# A helical minibinder on pyruvate formate lyase-activating protein

The surface this binder covers is a shallow, mostly greasy patch with charged edges. On the target, strand residues Phe11 and Ile19 and helix residue Ile77 supply the hydrophobic part. Glu10, Asp76 and Gln80 add charge and polarity, and the loops carrying Leu13, Pro17 and Gly18 line one side. The target is pyruvate formate lyase-activating protein from the PVC group of bacteria, a radical enzyme that switches on pyruvate formate lyase; the sequence may be one domain of it.

All structures and binding outcomes here are computed; none is measured.

Target sequence: MTGRVFEIREFTLQDGPGIRTTVFFKGCPLRCAWCHNPEGQSFAKETLTRRDGTRVACGEDWTPDGLAAELLTNADIMAQSGGGITFSGGEPLAQADFLLALIDALRARPEAADVGLALETSGYCPSATYRRVVQRLDFVYQDLKLADATAFAKWCGGDLDVVRGNVAWLKASGVRHVFRVPCIPGVNDTAADRLAFRAWAHPSPVEFLPYNVAAGAKYAMLGRRYALMPICLDGNRVQAKPRP

The binder is a 73-residue helical minibinder.

Starting design: PSPEAAALMAAFEIVMSKAFLEVGPDDSGLVAAAIRRAQDAEGIPQDHKQFIMKVHDRMTAESRRNMKHELLG

Structure prediction before any mutation:
Amino acid sequence: MTGRVFEIREFTLQDGPGIRTTVFFKGCPLRCAWCHNPEGQSFAKETLTRRDGTRVACGEDWTPDGLAAELLTNADIMAQSGGGITFSGGEPLAQADFLLALIDALRARPEAADVGLALETSGYCPSATYRRVVQRLDFVYQDLKLADATAFAKWCGGDLDVVRGNVAWLKASGVRHVFRVPCIPGVNDTAADRLAFRAWAHPSPVEFLPYNVAAGAKYAMLGRRYALMPICLDGNRVQAKPRP
Amino acid sequence: PSPEAAALMAAFEIVMSKAFLEVGPDDSGLVAAAIRRAQDAEGIPQDHKQFIMKVHDRMTAESRRNMKHELLG
Repeated sequence: MTGRVFEIREFTLQDGPGIRTTVFFKGCPLRCAWCHNPEGQSFAKETLTRRDGTRVACGEDWTPDGLAAELLTNADIMAQSGGGITFSGGEPLAQADFLLALIDALRARPEAADVGLALETSGYCPSATYRRVVQRLDFVYQDLKLADATAFAKWCGGDLDVVRGNVAWLKASGVRHVFRVPCIPGVNDTAADRLAFRAWAHPSPVEFLPYNVAAGAKYAMLGRRYALMPICLDGNRVQAKPRP
Repeated sequence: PSPEAAALMAAFEIVMSKAFLEVGPDDSGLVAAAIRRAQDAEGIPQDHKQFIMKVHDRMTAESRRNMKHELLG
């Protein structure tokens, strides 16, 4: 059994508690217009073209044991800091069988005893898959992208009821978690939207993440067009506009 | 996270923020010296100083290894 990842990022501070190693899985069931990791949307291996014209491979296959060893390179630092490994990318739950085998391989290693396991997820997967994986984790960042079903279909290409079911289970599960809202002006960033996200997250904590003006840069590396207009830099009132 | 881990991370974040503001994020002897100056200025306990330097040294070694891999790949 192998899984496919496109990046392993060590010494991260923004992807959970402590100092972490974040692994980025290929494949995503959604096509969010503001995706920061477009190279993670397709499961297929791809070639990225950097600004200087150099080409790099995107997507590497790993066995569970091989990846577990690689992710634990700095296990001592992760354990001392209260950190660990964060599963991110596209959607890690799109490779759930591999992710479960990887968790088993990690837990089998003595150096992983105090290494936390965290997930960053859209929550867009079957409920049985969500529960099986999430119950194995120490911490979850669960995205709340849109609180309206029509808007979720339009901007992400999915059925919001799938996420709603998994969010409801997560809130009742006892698993430690934080909800995150990627703030996209013109899409989900009105005062009414913020109230809806807080109500949906209640009683769990929710973080509102500022819009990343550099989000379109990786699309050019893939030869793709970023669907949103570049963000205005003149303050808080920026409207993302879909391109026809 | 334990109180011990939280205290360690607070020290780490303060020291690294001060060091990078002083000399930028480039991994050079200038960054290491700035880290030591920030540790002394903030009165960081010896075990926290040792941890912070371990992280910096490990990051430097990982950065050098990753650069070699890209050139060879």

In the starting model, binder helix 1 places Ala5, Leu8, Met9 and Phe12 along target Gly18, Ile19, Gln80 and Ser81, with Phe12 also reaching Leu13. Helix 3 lays Phe51 and Val55 over Ile19 and Ile77, while Lys54 and Arg58 form salt bridges with target Asp76. On helix 4, Glu62 touches Phe11 but sits near Glu10, which is also negative, and Glu70 pairs with target Arg50.

## Arginine 58 to tryptophan, glutamate 62 to arginine

This mutant changes arginine 58 to tryptophan on helix 3 and glutamate 62 to arginine on helix 4. It is predicted to bind far more weakly than the starting design, which stays the best design so far. The model gives no reliable placement, so the new contacts are unknown. Arg58 had bridged to Asp76 and hydrogen-bonded to Asn74; tryptophan has no charge to offer Asp76, a likely part of the loss.

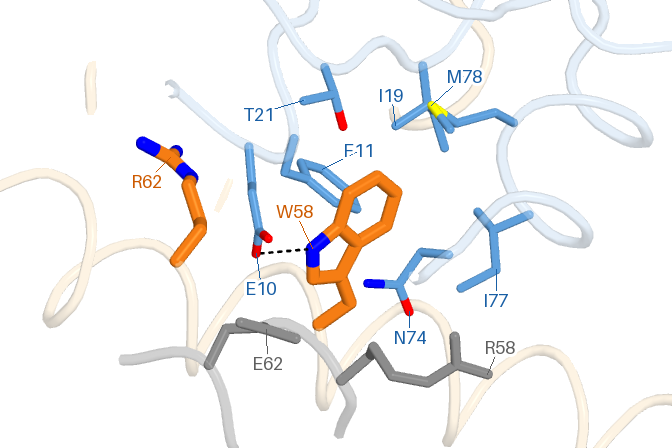
Arginine 58 to tryptophan and glutamate 62 to arginine, with old side chains gray, new ones orange, and target residues including Glu10, Phe11 and Ile77 blue. Each close-up shows one of several predicted models, with close polar atoms joined by dashes; some don't hold up in repeat predictions, and the text doesn't count them.

## Leucine 8 to tyrosine, arginine 58 to methionine, glutamate 62 to tyrosine

Three mutations come together here: leucine 8 to tyrosine on helix 1, arginine 58 to methionine, and glutamate 62 to tyrosine. The predicted loss is again large, and the starting design is kept. No trustworthy pose emerges. Leu8 had rested against Gln80, and Glu62 against Phe11. Methionine can still offer grease to Phe11 and Ile77 but not a charge to Asp76, which may matter; the three effects cannot be separated.

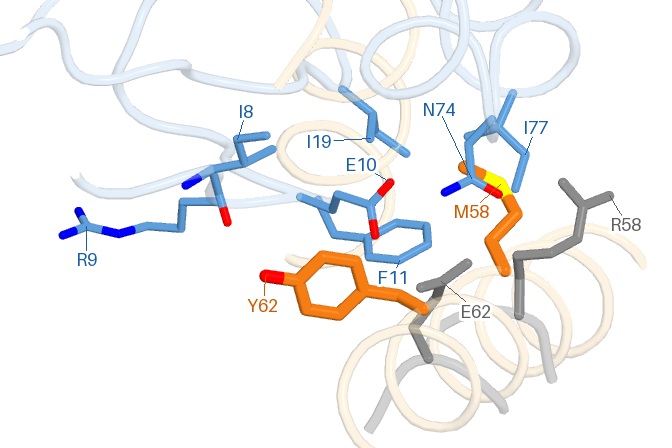
Arginine 58 to methionine and glutamate 62 to tyrosine, laid onto the earlier design's pose, near target Glu10, Phe11, Asn74 and Ile77.

## Phenylalanine 51 to glutamine, arginine 58 to isoleucine

Both mutations are on helix 3: phenylalanine 51 to glutamine and arginine 58 to isoleucine. The pair is predicted to be strongly deleterious, so nothing is carried forward. The binder cannot be placed with confidence. Phe51 had covered Ile19, Ile77 and Gln80, and a polar glutamine is probably a poor substitute against the two isoleucines. Isoleucine 58 also lacks the charge that had met Asp76.

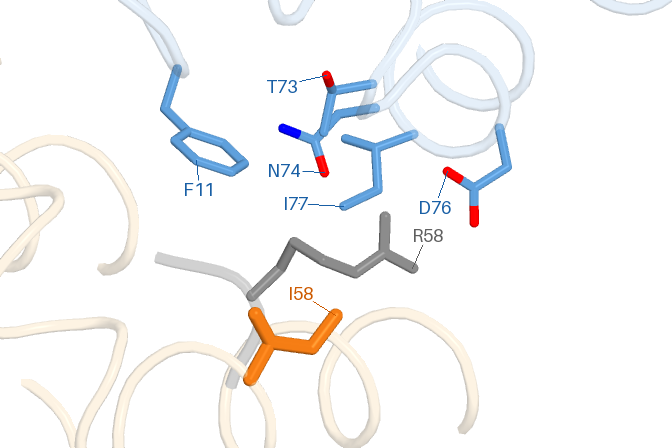
Arginine 58 to isoleucine, laid onto the earlier design's pose, near target Phe11, Asn74, Asp76 and Ile77.

## Proline 1 to methionine, alanine 11 to serine, glutamine 39 to methionine

This mutant combines proline 1 to methionine at the N-terminus, alanine 11 to serine on helix 1, and glutamine 39 to methionine on helix 2. It is predicted to bind more tightly than the starting design and becomes the best design so far. Pro1 had only grazed target Arg176, whereas Met1 lies against Pro17 and Gly82. Positions 11 and 39 touch nothing on the target before or after. The binder settles slightly differently, and Val55 gives up Phe11. The new hydrophobic contact at Met1 may help, but no variant isolates it.

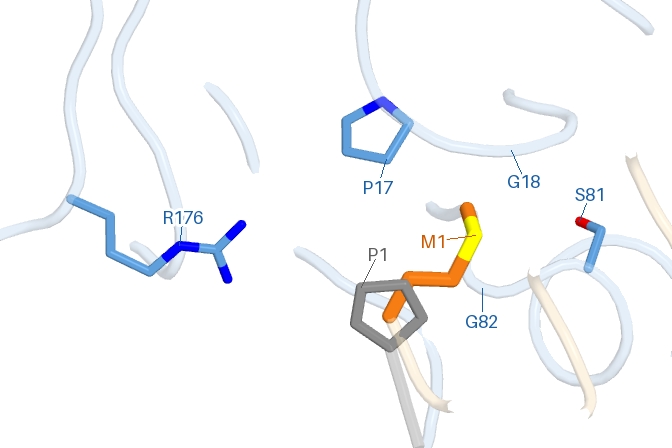
Proline 1 to methionine, near target Pro17, Gly18, Ser81, Gly82 and Arg176.

## Serine 17 to threonine, leucine 30 to glutamate, lysine 49 to arginine

Built on that new best, this mutant carries serine 17 to threonine on helix 1, leucine 30 to glutamate on helix 2, and lysine 49 to arginine on helix 3. It is predicted to be neutral, and the best design so far is unchanged. None of the three positions contacts the target in either model, though the pose moves. Changes of side chain away from the interface would be expected to matter little for direct contact.

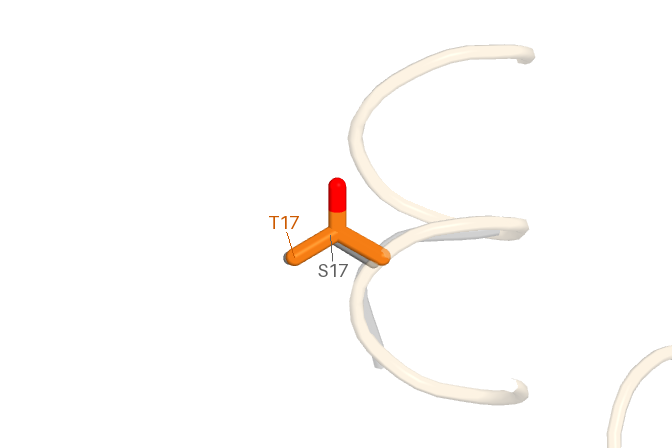
Serine 17 to threonine, with no target residue close enough to be drawn.

## Proline 25 to leucine, valine 55 to histidine, glutamate 70 to isoleucine

The mutations are proline 25 to leucine in a loop, valine 55 to histidine on helix 3, and glutamate 70 to isoleucine on helix 4. Together they bring a large predicted loss and are set aside. Pro25 had touched target Arg225 and Glu70 had paired with Arg50; both replacements lose the target. His55 trades Ile19 for Phe11 and keeps Ile77. In the shifted pose Lys54 drops Asp76, Ile77 and Gln80. Arg58 gains a salt bridge with Glu10, but binder Arg65 now sits near Arg9, also positive. The lost salt bridges are a plausible cause.

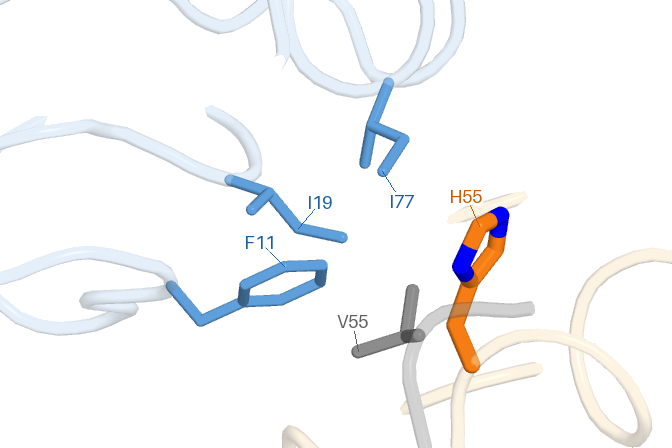
Valine 55 to histidine, near target Phe11, Ile19 and Ile77.

## Serine 17 to threonine, lysine 49 to arginine

Serine 17 to threonine and lysine 49 to arginine return here without the change at position 30. The mutant is predicted to be neutral, and the best design so far stands. Neither residue makes a lasting contact with the target before or after, although the pose moves again. Since the version with glutamate 30 is also neutral, that mutation adds no visible effect of its own in this background.

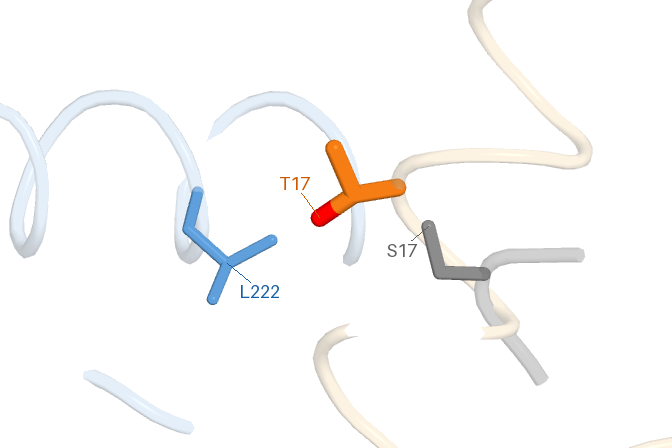
Serine 17 to threonine, with target Leu222 drawn.

## Phenylalanine 51 to valine, arginine 58 to methionine, glutamate 62 to aspartate

This mutant joins phenylalanine 51 to valine, arginine 58 to methionine, and glutamate 62 to aspartate. It is predicted to bind far more weakly than the best design so far, which is retained. The model finds no dependable pose. Valine is hydrophobic but much smaller than phenylalanine, so it probably covers less of Ile19, Ile77 and Gln80. Methionine again removes the charge facing Asp76, and aspartate leaves position 62 negative near Glu10.

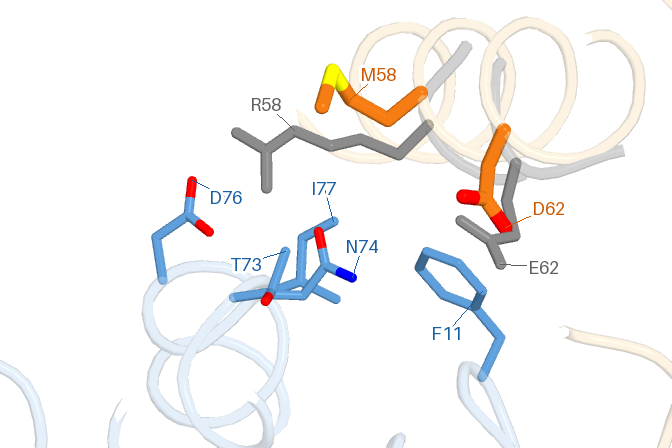
Arginine 58 to methionine and glutamate 62 to aspartate, laid onto the earlier design's pose, near target Phe11, Asn74, Asp76 and Ile77.

## Phenylalanine 12 to tyrosine, proline 25 to aspartate, phenylalanine 51 to leucine

Here phenylalanine 12 becomes tyrosine on helix 1, proline 25 becomes aspartate, and phenylalanine 51 becomes leucine. The predicted loss is large, and none of the three is kept. Tyr12 still touches Leu13 and Ile19. Asp25 no longer reaches Arg225, and Leu51 holds Ile77 and Gln80 but not Ile19, perhaps because it is smaller. Val55 exchanges Ile19 for Phe11, Leu8 adds Ser81, and Lys54 loses its hydrogen bond to Gln80.

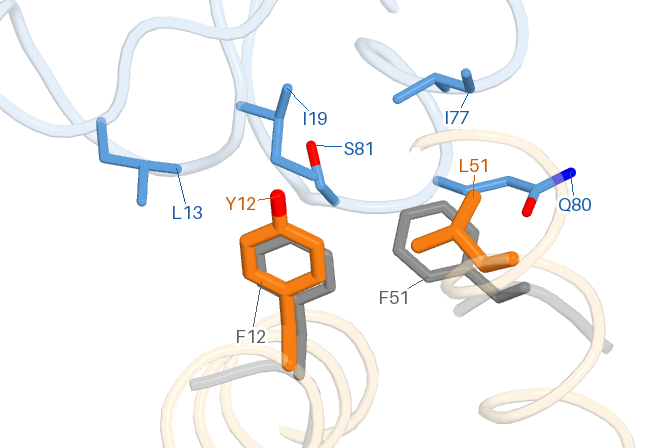
Phenylalanine 51 to leucine and phenylalanine 12 to tyrosine, near target Leu13, Ile19, Ile77, Gln80 and Ser81.

## Leucine 8 to lysine, valine 55 to leucine, arginine 58 to glutamine

The mutations are leucine 8 to lysine, valine 55 to leucine, and arginine 58 to glutamine. This mutant is predicted to be strongly deleterious, leaving the best design so far in place. Its pose is too uncertain to read contacts from. Glutamine is polar like arginine but uncharged, so it cannot replace the salt bridge to Asp76, a likely contributor. The roles of Lys8 and Leu55 remain open.

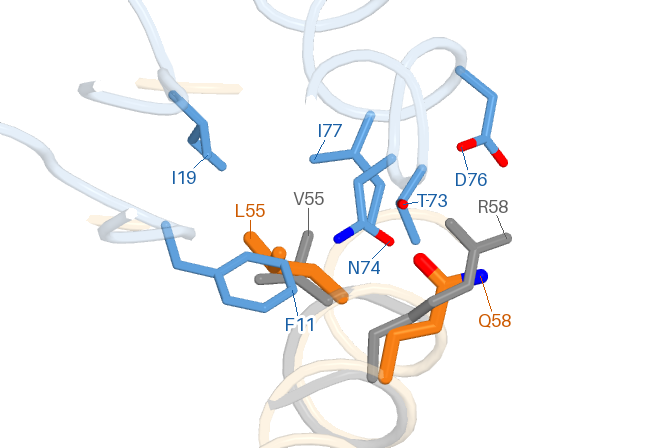
Arginine 58 to glutamine and valine 55 to leucine, laid onto the earlier design's pose, near target Phe11, Ile19, Asp76 and Ile77.

## Leucine 8 to lysine, glutamate 70 to valine

Leucine 8 to lysine now appears with glutamate 70 to valine. The pair is predicted to bind more weakly, a plain loss rather than a large one, and is not adopted. Lys8 only brushes Gln80, and Val70 gives up Arg50 for marginal contact with Phe11 and Leu13. Phe51 gains Ser81 and Val55 gains Phe11, while Lys54 loses its hydrogen bond to Gln80. Valine's lack of charge explains the missing salt bridge, which may account for part of the loss.

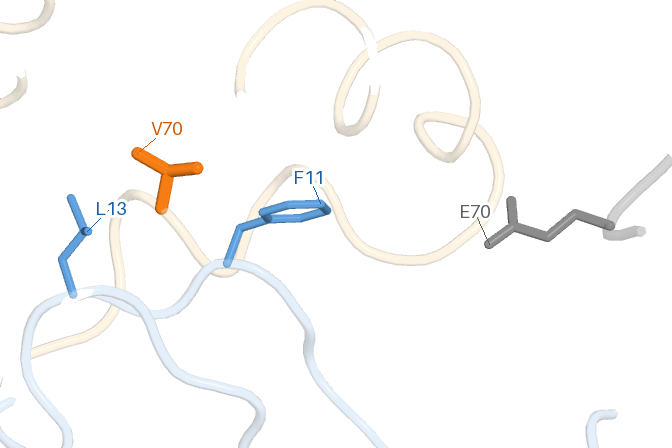
Glutamate 70 to valine, with the old binder laid onto the new pose, near target Phe11 and Leu13.

## Arginine 58 to leucine, glutamate 62 to leucine

Two charged residues become leucine: arginine 58 and glutamate 62. The mutant is predicted to bind more weakly, by a plain margin, and the best design so far holds. Leu58 keeps only Phe11, losing Ile77, Asn74 and Asp76. Leu62 also stays on Phe11 and no longer puts a negative charge near Glu10. That apparent relief does not offset the rest, probably because leucine 58 cannot pair with Asp76. Two further contacts go, Lys54 with Gln80 and Glu70 with Arg50.

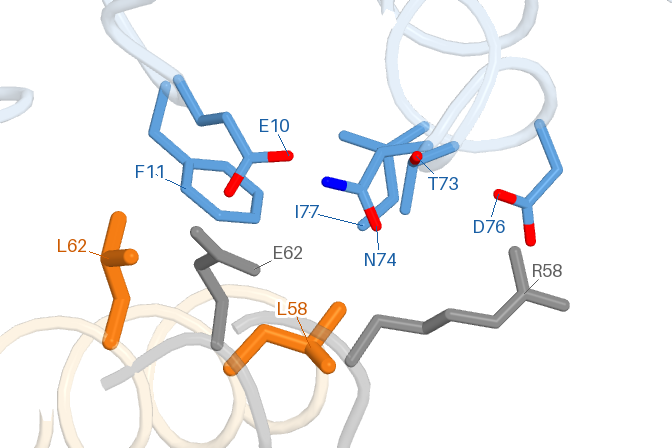
Arginine 58 to leucine and glutamate 62 to leucine, near target Glu10, Phe11, Asn74, Asp76 and Ile77.

## Phenylalanine 12 to tyrosine, arginine 58 to methionine, glutamate 70 to aspartate

This mutant contains phenylalanine 12 to tyrosine, arginine 58 to methionine, and glutamate 70 to aspartate. A large loss is predicted, and it is not carried forward. Tyr12 keeps Leu13 and Ile19, and Asp70 keeps its salt bridge with Arg50 while its backbone adds a hydrogen bond there. Met58 retains Phe11 and Ile77 but loses Asn74 and Asp76. The missing charge at 58 is the clearest deficit, though not an isolated one.

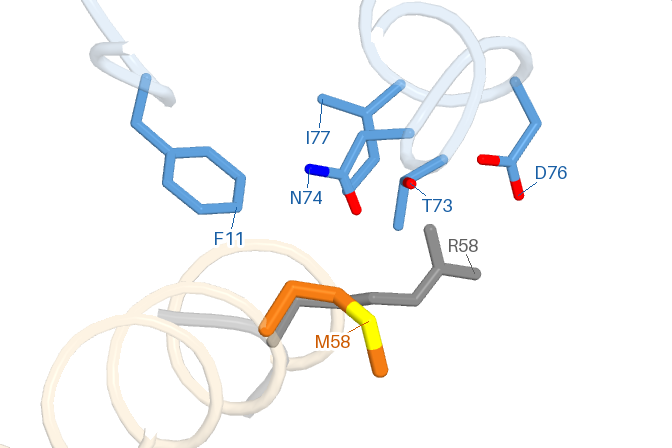
Arginine 58 to methionine, near target Phe11, Thr73, Asn74, Asp76 and Ile77.

## Leucine 8 to phenylalanine, methionine 9 to aspartate, phenylalanine 51 to tyrosine

Leucine 8 to phenylalanine and methionine 9 to aspartate change helix 1, while phenylalanine 51 to tyrosine changes helix 3. The combination is predicted to bind far more weakly, so the best design so far remains. Phe8 still meets Gln80. Tyr51 keeps all its old partners and gains a hydrogen bond to the backbone of Ile77. Asp9, however, loses Ile19 and merely skims Gly18 and Ser81; a charged side chain suits that greasy spot poorly, a probable contributor.

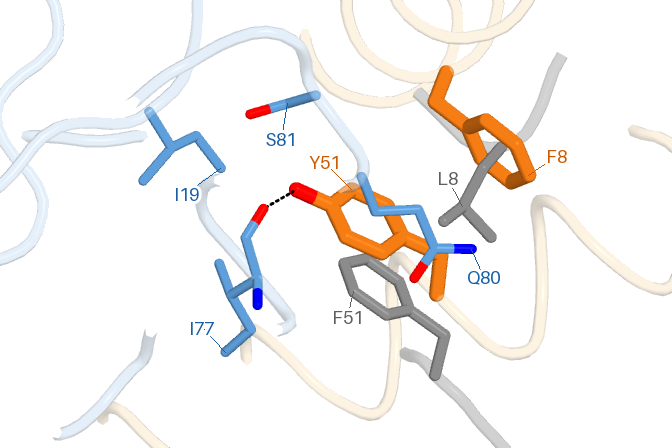
Phenylalanine 51 to tyrosine and leucine 8 to phenylalanine, near target Ile19, Ile77, Gln80 and Ser81.

## Arginine 58 to glutamate, serine 63 to proline

The mutations are arginine 58 to glutamate on helix 3 and serine 63 to proline on helix 4. They give a plain predicted loss and are left out. Glu58 still touches Phe11 and Ile77, but its negative charge would repel Asp76 rather than pair with it, a likely reason for weaker binding. Pro63, like Ser63, makes no target contact. Val55 gains Phe11 and Arg64 gains Thr73, while Lys54 loses its hydrogen bond to Gln80.

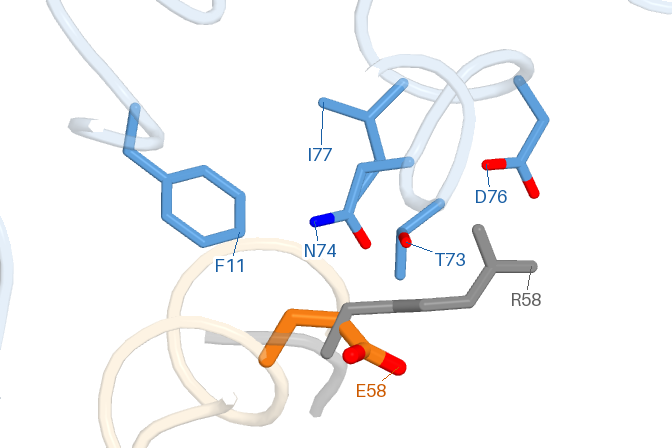
Arginine 58 to glutamate, near target Phe11, Thr73, Asn74, Asp76 and Ile77.

## Alanine 5 to asparagine, proline 25 to arginine, phenylalanine 51 to histidine

This mutant changes alanine 5 to asparagine on helix 1, proline 25 to arginine in the loop, and phenylalanine 51 to histidine. It is predicted to be strongly deleterious, and the best design so far is unchanged. No pose can be trusted. Ala5 had touched Ser81, and Pro25 had touched Arg225, where a second arginine brings like charge. Histidine is aromatic but more polar than phenylalanine, which may suit Ile19 and Ile77 less well.

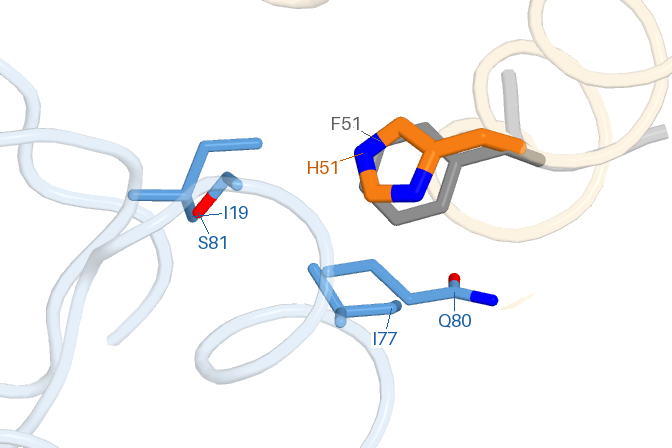
Phenylalanine 51 to histidine, near target Ile19, Ile77, Gln80 and Ser81.

## Serine 63 to aspartate, arginine 64 to lysine

Two neighbors on helix 4 change: serine 63 to aspartate and arginine 64 to lysine. The pair is predicted to bind far more tightly and becomes the best design so far. Asp63 now touches Phe11, although it sits near Glu10, also negative; Lys64, like Arg64, makes no target contact. As the pose shifts, Val55 regains Phe11 and Met67 reaches Phe11 and Leu13. Glu62 moves away from Glu10, and Glu70 leaves Arg50. The added hydrophobic contact probably helps, but the contacts do not fully explain so large a gain, nor divide it between the two mutations.

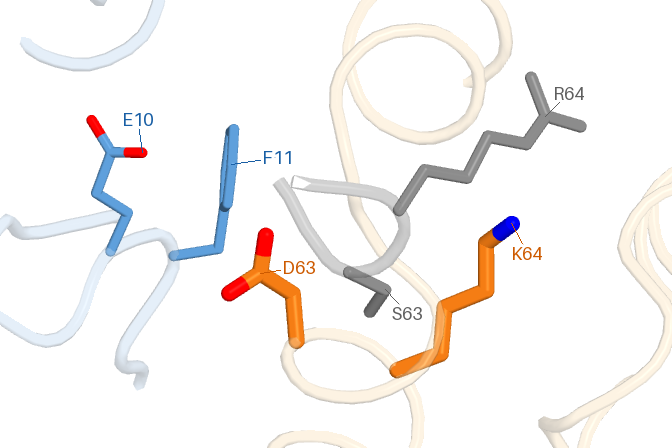
Serine 63 to aspartate and arginine 64 to lysine, with the old binder laid onto the new pose, near target Glu10 and Phe11.

## The final design

The overall best design carries five mutations from the start: methionine 1, serine 11, methionine 39, aspartate 63 and lysine 64. It is predicted to bind far more tightly than the starting design, with a confident modelled interface.

Final design: MSPEAAALMASFEIVMSKAFLEVGPDDSGLVAAAIRRAMDAEGIPQDHKQFIMKVHDRMTAEDKRNMKHELLG

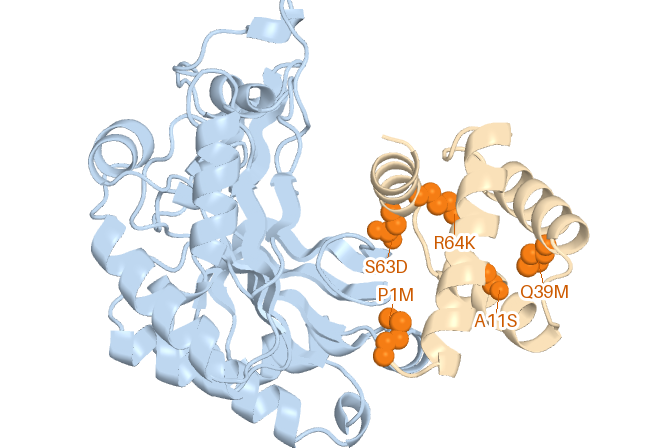
The whole final complex, with the target pale blue, the binder pale orange, and the side chains that differ from the start shown as orange spheres.

## What this target wants from a binder

The predictions favor a hydrophobic core over Phe11, Ile19 and Ile77. In the final model, Met9, Phe12, Phe51 and Val55 supply it. Phenylalanine is the favored residue at 51: glutamine, valine, leucine, tyrosine and histidine all appear in mutants with large predicted losses. Tyrosine even keeps the contacts, so contact alone does not settle the matter, and every one of these changes has company.

Beside that core, the predictions favor positive charge facing Asp76. Lys54 and Arg58 provide it. Every mutant that replaces Arg58, whether with a greasy, polar or acidic residue, is predicted to bind more weakly, though never as a single change.

Along helix 1, the favored side chains are small or hydrophobic: Ala5 by Ser81, Leu8 by Gln80, and Met9 by Gly18 and Ile19. An acid at 9 or a lysine at 8 looks best avoided, with the same caution about combined mutations.

Helix 4 is favored when it reaches Phe11 and the loop around Leu13. Met67 and Leu71 make hydrophobic contacts there, and Glu70 hydrogen-bonds to Leu13 and Gln14. Isoleucine, valine and aspartate at 70 all occur in weaker predicted mutants. Asp63 belongs to the most favorable pair despite lying near Glu10, which is a reason to treat simple charge rules with care.

Away from the interface, threonine 17 and arginine 49 are predicted to be neutral, with or without glutamate 30, so the predictions favor spending changes on the contact surface, while leaving room for effects the contacts do not show.